# A nanobody against a MIP18 family-like protein

The target is a MIP18 family-like domain-containing protein from Lactobacillaceae.

Target sequence: MIGEKMSDKEKEIYNALKTVIDPELTVNLVDLGFIYDIQVEDRTAIIKMTLTIMGCPLTELLNKEITTAVTFVPQIEKCKINLVWYPQWTPDKMSRAARLILGIH

Starting nanobody, numbered sequentially like the target: QVQLQESGGGLVQPGGSLRLSCAASGSISSLDLVGWYRQAPGKQRELVAAITLSGGASYADSVKGRFTISRDNAKNTVYLQMNSLKPEDTAVYYCTARPYDEPDHYWGQGTQVTVSS

Predicted starting complex, target first:
């Protein structure tokens, strides 16, 4: 299991991912609670993440934007996206700021 | 090849404001993600803020609410508005970009920001 406290490099990647906006929800992926884990192996970042609907493919645009954000972090050359559907995403995974933006519950 | 040129640094009192500019020159017609790093003496470089072509922005926790990054895509220029400056913000500020399909970052030469009472 690689779920230890985030290293400084993983924090940089996490913060960079805040630049990536979901085009439908108009909120960044981090505030939406889509990012489940970040692992760095060598110069590759592995992003464990989900989307709102099981089976929904990661669009080419979103893939490019995630990869651009992740590889913006110095010493990170590649980005692998591990799209998962467990644990199931629910609106309570959103940050307080995201719930305020979307007017949610 | 692309060159990044920072400007707008200087000496300012605590609580003051500065606006940094980063102008891109060369053959890159668009920069998907551009950002600002800073480095204080004896410390590692840290990411301060980043902004995408579409305007998505990210900030370090230490500057959130005080700094605003923006860009003028027509001029290939990125700005960092720094308000409520603190002595801890004293550093050399670097503009940087890494185009999606290129292996290396482009870095500016840096501009000194000094906040002292």
């Amino acid at each position: 299991m690689i779920g230890e406290k985030m290293s400084d490099k993983e924090k940089e990647i996490y913060n960079a991912l805040k630049t990536v906006i979901d085009p439908e929800l108009t909120v960044n992926l981090v505030d939406l609670g889509f990012i489940y884990d970040i692992q760095v192996e060598d110069r590759t970042a592995i992003i464990k993440m989900t989307l709102t609907i099981m089976g929904c493919p990661l669009t080419e645009l979103l893939n490019k934007e995630i990869t651009t954000a992740v590889t913006f972090v110095p010493q990170i050359e590649k980005c692998k996206i591990n799209l998962v559907w467990y644990p199931q995403w629910t609106p309570d995974k959103m940050s307080r700021a995201a719930r305020l933006i979307l007017g949610i519950h | 090849q692309v060159q990044l040129q920072e400007s707008g640094g200087g000496l300012v009192q605590p609580g003051g404001s500065l606006r940094l500019s980063c102008a891109a020159s060369g053959s890159i017609s668009s920069l998907d993600l551009v950002g600002w790093y800073r480095q204080a003496p004896g410390k590692q470089r840290e990411l301060v803020a980043a902004i995408t072509l579409s305007g998505g922005a990210s900030y370090a926790d230490s500057v959130k609410g005080r700094f605003t990054i923006s860009r003028d895509n027509a001029k290939n220029t990125v700005y960092l508005q720094m308000n409520s400056l603190k002595p801890e913000d004293t550093a050399v500020y670097y503009c940087t970009a890494r185009p999606y399909d290129e292996p290396d970052h482009y870095w500016g030469q840096g501009t000194q920001v000094t906040v002292s009472s």

Every structure and binding effect we discuss comes from computation rather than measurement.

## CDR1 and the target's helices

We begin with Leu33Gln and His105Leu, which together are predicted to weaken binding. The binder's Leu33, in CDR1, lies against target Thr19, Thr68, Ala69 and Phe72, while His105, in CDR3, touches Phe72 and hydrogen-bonds to its backbone. The variant cannot be placed reliably, so we cannot tell which substitution is responsible. The starting design remains the incumbent.

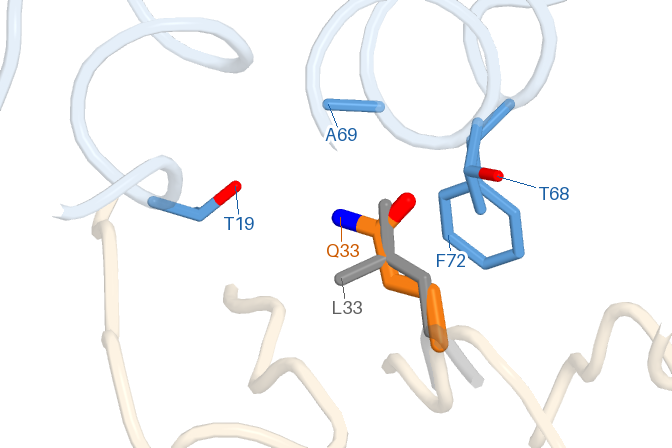
Leu33Gln near target Thr19, Thr68, Ala69 and Phe72, with the old side chain gray, the new one orange and target residues blue. These views use one predicted model apiece and draw its polar contacts as dashes; the discussion ignores those that don't recur across predictions.

Next, the Leu33Ile variant seems, in the model, to bind far more strongly than the incumbent. Isoleucine keeps target Thr68 and Phe72 but gives up Thr19 and Ala69, and the binder's framework Tyr37 now reaches Phe72. Both side chains are hydrophobic, so the earlier branching of isoleucine presumably fits better. We carry it forward.

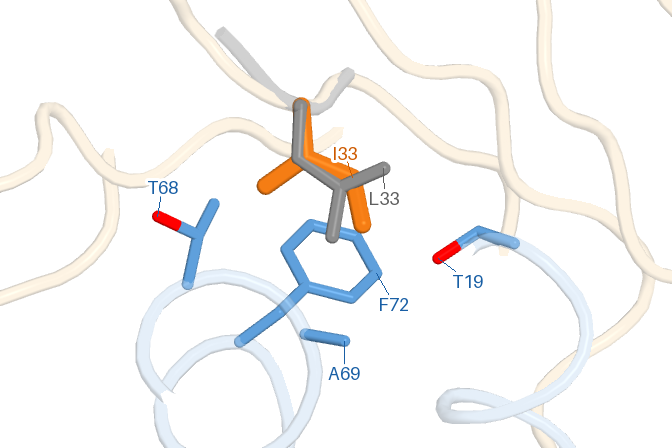
Leu33Ile beside target Thr19, Thr68, Ala69 and Phe72.

Relative to the incumbent, Asp32Arg, Gly35Thr and Thr52Asn together are predicted to strongly disfavor complex formation. The binder's Asp32 forms a salt bridge with target Lys64, Gly35 grazes Phe72, and Thr52 rests on Thr19. Charge reversal or crowding could be responsible, but no dependable pose emerges to tell us.

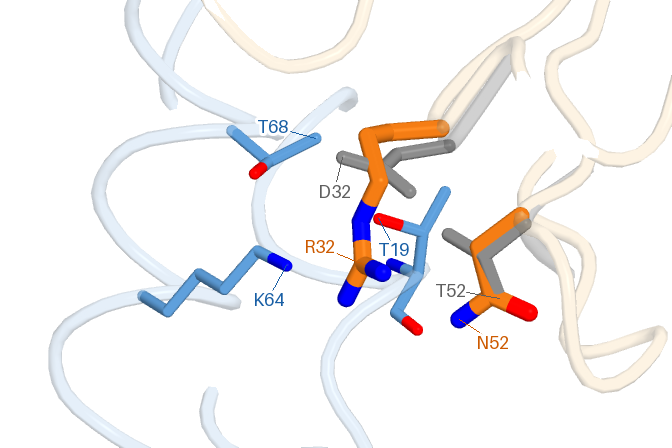
Asp32Arg and Thr52Asn, laid onto the earlier design's pose, with target Thr19, Lys64 and Thr68.

What Asp32Tyr, Thr52Ser and His105Gln produce is tighter predicted binding. The binder's Tyr32 trades the salt bridge for packing against target Glu65 and Thr68. Ser52, in CDR2, stays on Thr19 and adds a hydrogen bond to its backbone, while Gln105 preserves histidine's contacts with Phe72. The binder's Ile33 also shifts from Thr68 toward Thr19 and Ala69. We cannot divide the credit, and all three enter the incumbent.

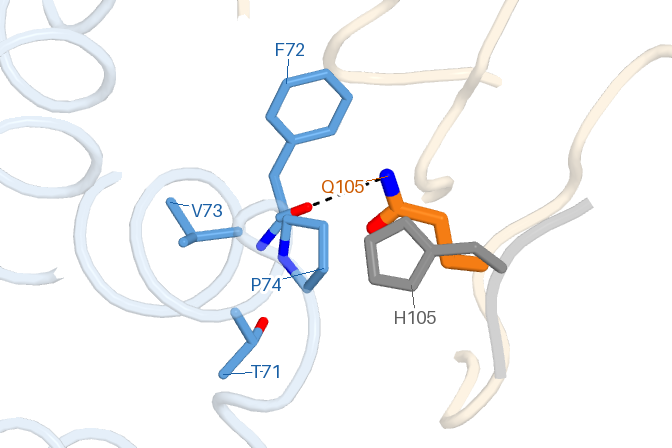
His105Gln beside target Thr71, Phe72, Val73 and Pro74.

## CDR2 and CDR1 around target Thr19

With Ile51Asp and Gly56Ala present, the binder's hold is expected to loosen sharply. Before and after, these CDR2 positions only brush the target, 51 at Thr19 and 56 at Lys18, Thr19 and Ile21. The binder's Ala50 loses contact with Phe72, but the contacts explain little. Perhaps aspartate disturbs the nanobody's core, or the loop needs glycine's flexibility.

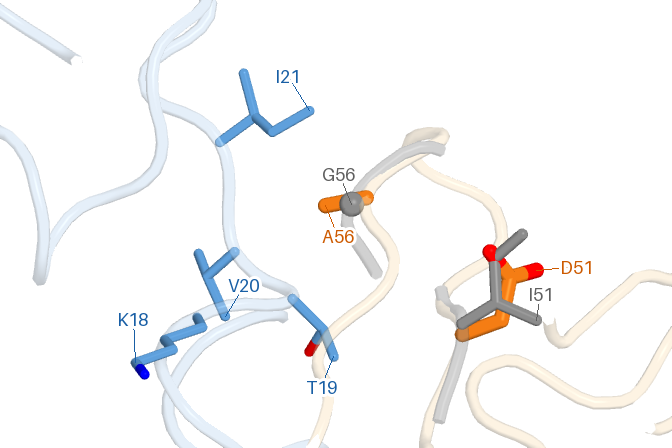
Gly56Ala and Ile51Asp near target Lys18, Thr19, Val20 and Ile21.

Ile33Asp, by our predictions, probably binds far worse than the incumbent. The binder's isoleucine covers target Thr19, Ala69 and Phe72, whereas aspartate touches Thr68 and Phe72. The binder's Tyr32 also loses Glu65, and Tyr37 loses a hydrogen bond to Glu12. The likely cost is burying a charge on a largely nonpolar patch.

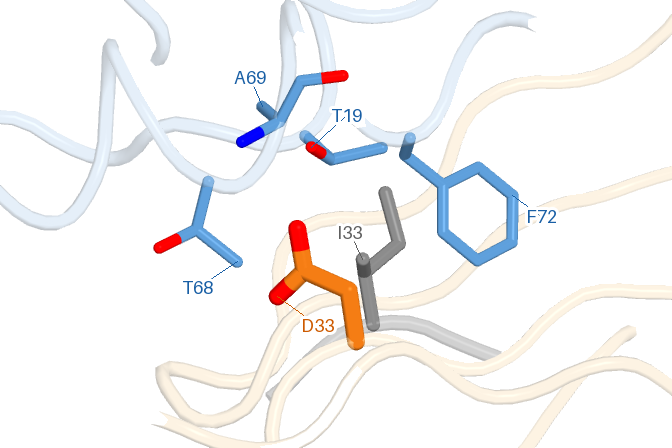
Ile33Asp among target Thr19, Thr68, Ala69 and Phe72.

In our computational screen, Val34Ile, Gly56Leu and Ser58Met together are predicted to weaken binding greatly. The binder's Val34 and Gly56 only skim the target, but Ser58 hydrogen-bonds to the backbone of target Asn15, which methionine's side chain cannot do. All three add bulk, though the variant's placement is too uncertain to locate any clash.

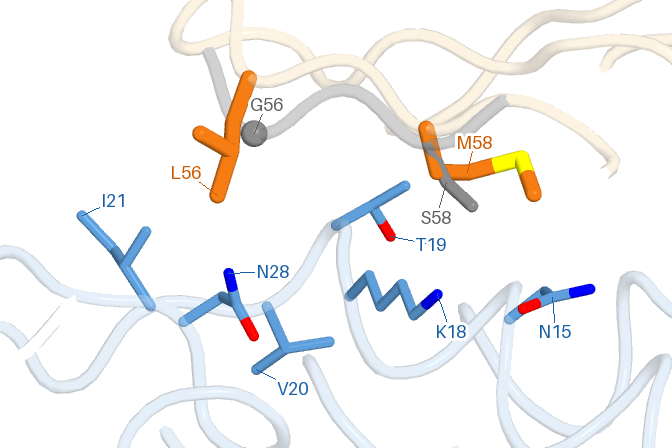
Gly56Leu and Ser58Met with target Asn15, Lys18, Thr19, Val20, Ile21 and Asn28.

The variant with Ile33Met and Ser52Thr seems, as modelled, to bind much less strongly than the incumbent. Methionine touches the same target residues as isoleucine, while threonine stays on target Thr19 but loses the backbone hydrogen bond. That loss may matter, as may methionine's greater flexibility. We keep Ile33 and Ser52.

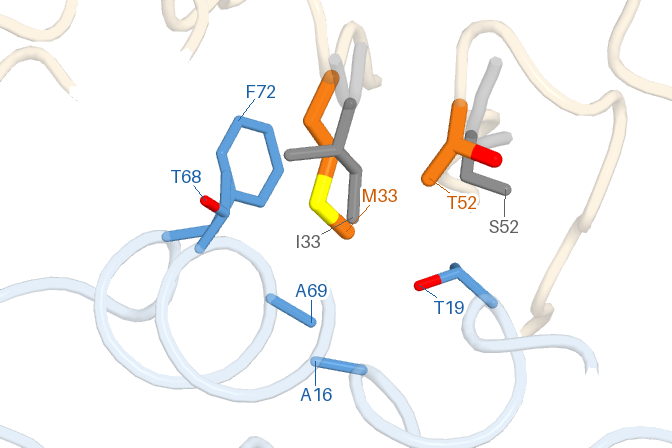
Ile33Met and Ser52Thr with target Ala16, Thr19, Thr68, Ala69 and Phe72.

## The helix carrying target Glu65 and Thr68

Relative to the incumbent, Ala57Thr with Arg98Lys seems to favor complex formation in the model. Binder position 57 remains marginal, near target Lys18 and Thr19. In CDR3, Lys98 lies along target Thr68, Thr71 and Phe72 as arginine does, but without the hydrogen bond to Thr71. The contacts do not explain the gain, and both substitutions go forward.

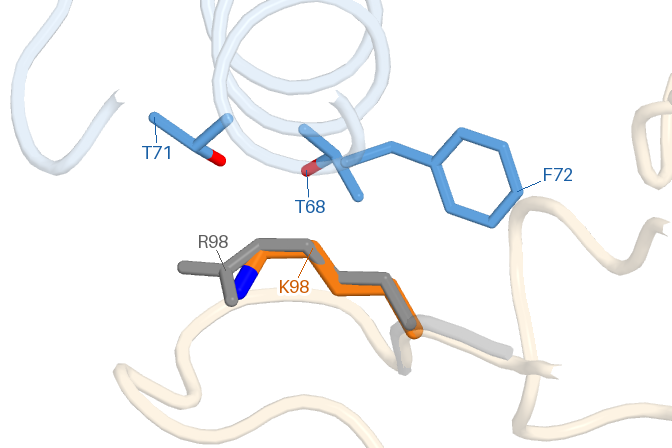
Arg98Lys against target Thr68, Thr71 and Phe72.

What Tyr32Arg produces is weaker predicted binding. Arginine forms a salt bridge with target Glu65, replacing tyrosine's packing on Glu65 and Thr68. Meanwhile, the binder's Tyr100 loses Glu65 and its Asp101 loses packing on Lys64. An exposed charge pair apparently does not repay the lost packing.

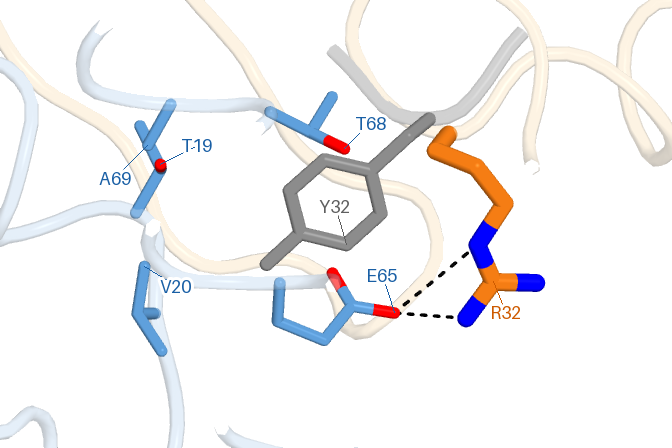
Tyr32Arg with target Thr19, Val20, Glu65, Thr68 and Ala69.

With Tyr32Lys and Ala97Val in place, the binder's hold is expected to loosen. Lysine pairs with target Glu65 and retains Thr68, but the binder's Tyr100 again loses Glu65. Position 97 hardly reaches target Phe72 with either side chain. The resemblance to arginine points toward position 32, although valine may contribute.

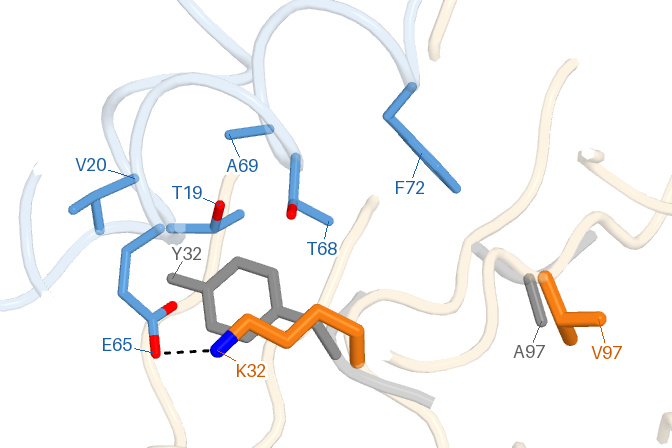
Tyr32Lys and Ala97Val with target Thr19, Val20, Glu65, Thr68, Ala69 and Phe72.

Lys98Met is predicted to bind worse than the incumbent. Methionine keeps lysine's contacts with target Thr68, Thr71 and Phe72, yet the binder's Tyr37 loses Phe72 and Tyr100 loses Glu65. We might infer that a positive tip helps position CDR3, since packing alone does not distinguish these side chains.

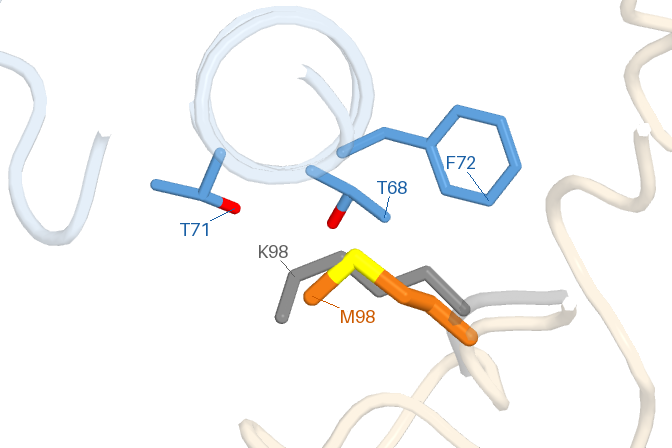
Lys98Met against target Thr68, Thr71 and Phe72.

In our screen, Tyr100Leu is predicted to strengthen binding. Leucine keeps tyrosine's packing on target Lys64 and Glu65 while giving up the hydrogen bond to Glu65, and the binder's Tyr37 slips off Phe72. A compact hydrophobe may sit better on the carbon stems of those charged residues. Leu100 joins the incumbent.

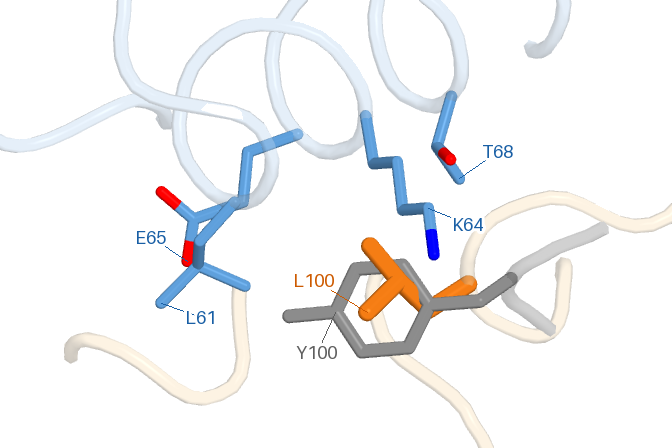
Tyr100Leu beside target Leu61, Lys64, Glu65 and Thr68.

## Around target Phe72

The variant with Tyr59Thr, Thr96Ile and Pro99Leu seems, computationally, to bind about as strongly as the incumbent. The binder's Ile96 rests on target Phe72 as threonine does, and positions 59 and 99 stay peripheral. New binder contacts with target Glu12 and Asn15 may offset Gln105's lost packing on Phe72. The incumbent stays.

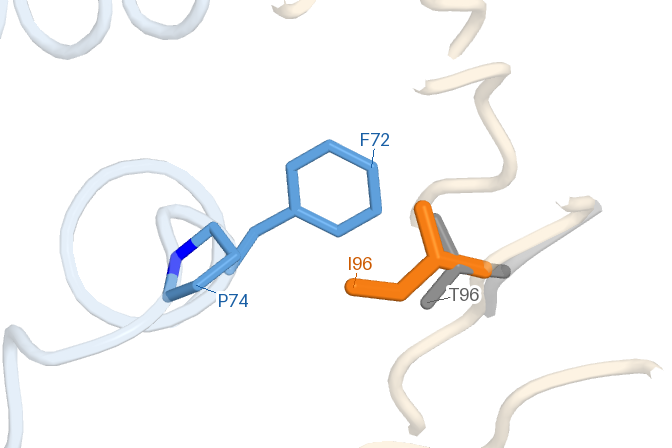
Thr96Ile near target Phe72 and Pro74.

Relative to the incumbent, Gly56Thr with Gln105Trp is predicted to heavily disfavor complex formation. The binder's Gly56 sits near target Lys18, Thr19 and Ile21, and Gln105 hydrogen-bonds to the Phe72 backbone. The variant has no trustworthy pose. Tryptophan may be too large, but this also echoes the earlier replacements of Gly56.

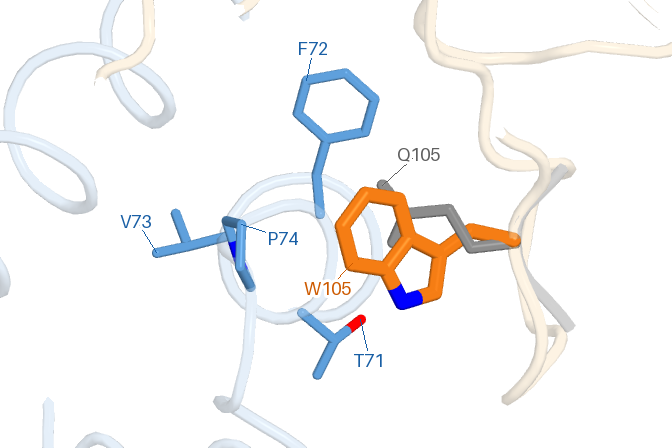
Gln105Trp with target Thr71, Phe72, Val73 and Pro74.

What Gln105His produces is essentially unaltered predicted binding. Histidine still lies against target Phe72 but lacks glutamine's backbone hydrogen bond, suggesting that this bond is dispensable here. Gln105 stays.

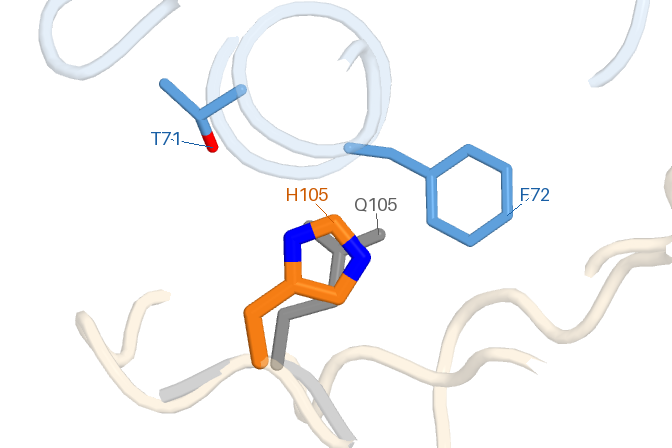
Gln105His beside target Thr71 and Phe72.

## The whole interface

Our best design carries Asp32Tyr, Leu33Ile, Thr52Ser, Ala57Thr, Arg98Lys, Tyr100Leu and His105Gln. It has a confidently modelled interface and is predicted to bind far better than the starting design.

Final sequence: QVQLQESGGGLVQPGGSLRLSCAASGSISSLYIVGWYRQAPGKQRELVAAISLSGGTSYADSVKGRFTISRDNAKNTVYLQMNSLKPEDTAVYYCTAKPLDEPDQYWGQGTQVTVSS

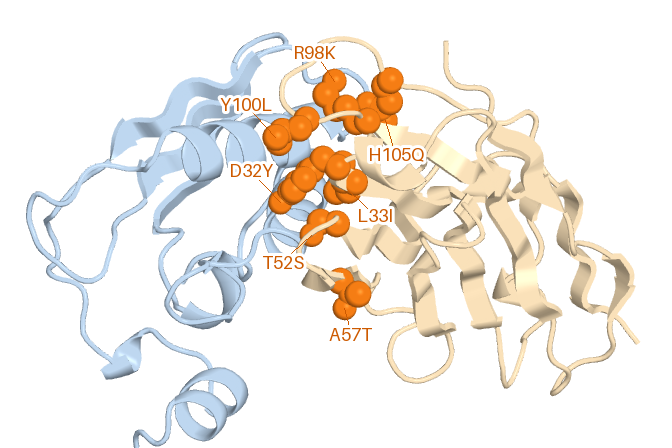
The final complex, with the target pale blue, the binder pale orange and side chains that differ from the start as orange spheres.

So what does this target want? The predictions favor close packing around its Phe72, Thr19 and Ala69, with isoleucine at binder position 33. Around Phe72, they favor lysine over methionine at binder position 98 and accept glutamine or histidine at 105. Along target Lys64, Glu65 and Thr68, they favor tyrosine at binder position 32 and leucine at 100, with the binder's Asp101 supplying a salt bridge to Lys64.

In the favored design, the binder's small Ser52 and Ser58 hydrogen-bond to the target backbone at Thr19 and Asn15, while its framework Tyr37, Arg45 and Trp107 cover target Pro74.

The predictions argue against aspartate at binder position 33 and against trading Tyr32 for a positive charge. They also caution against replacing the binder's Gly56: every variant that does so is predicted to bind far worse, though each carries other substitutions too.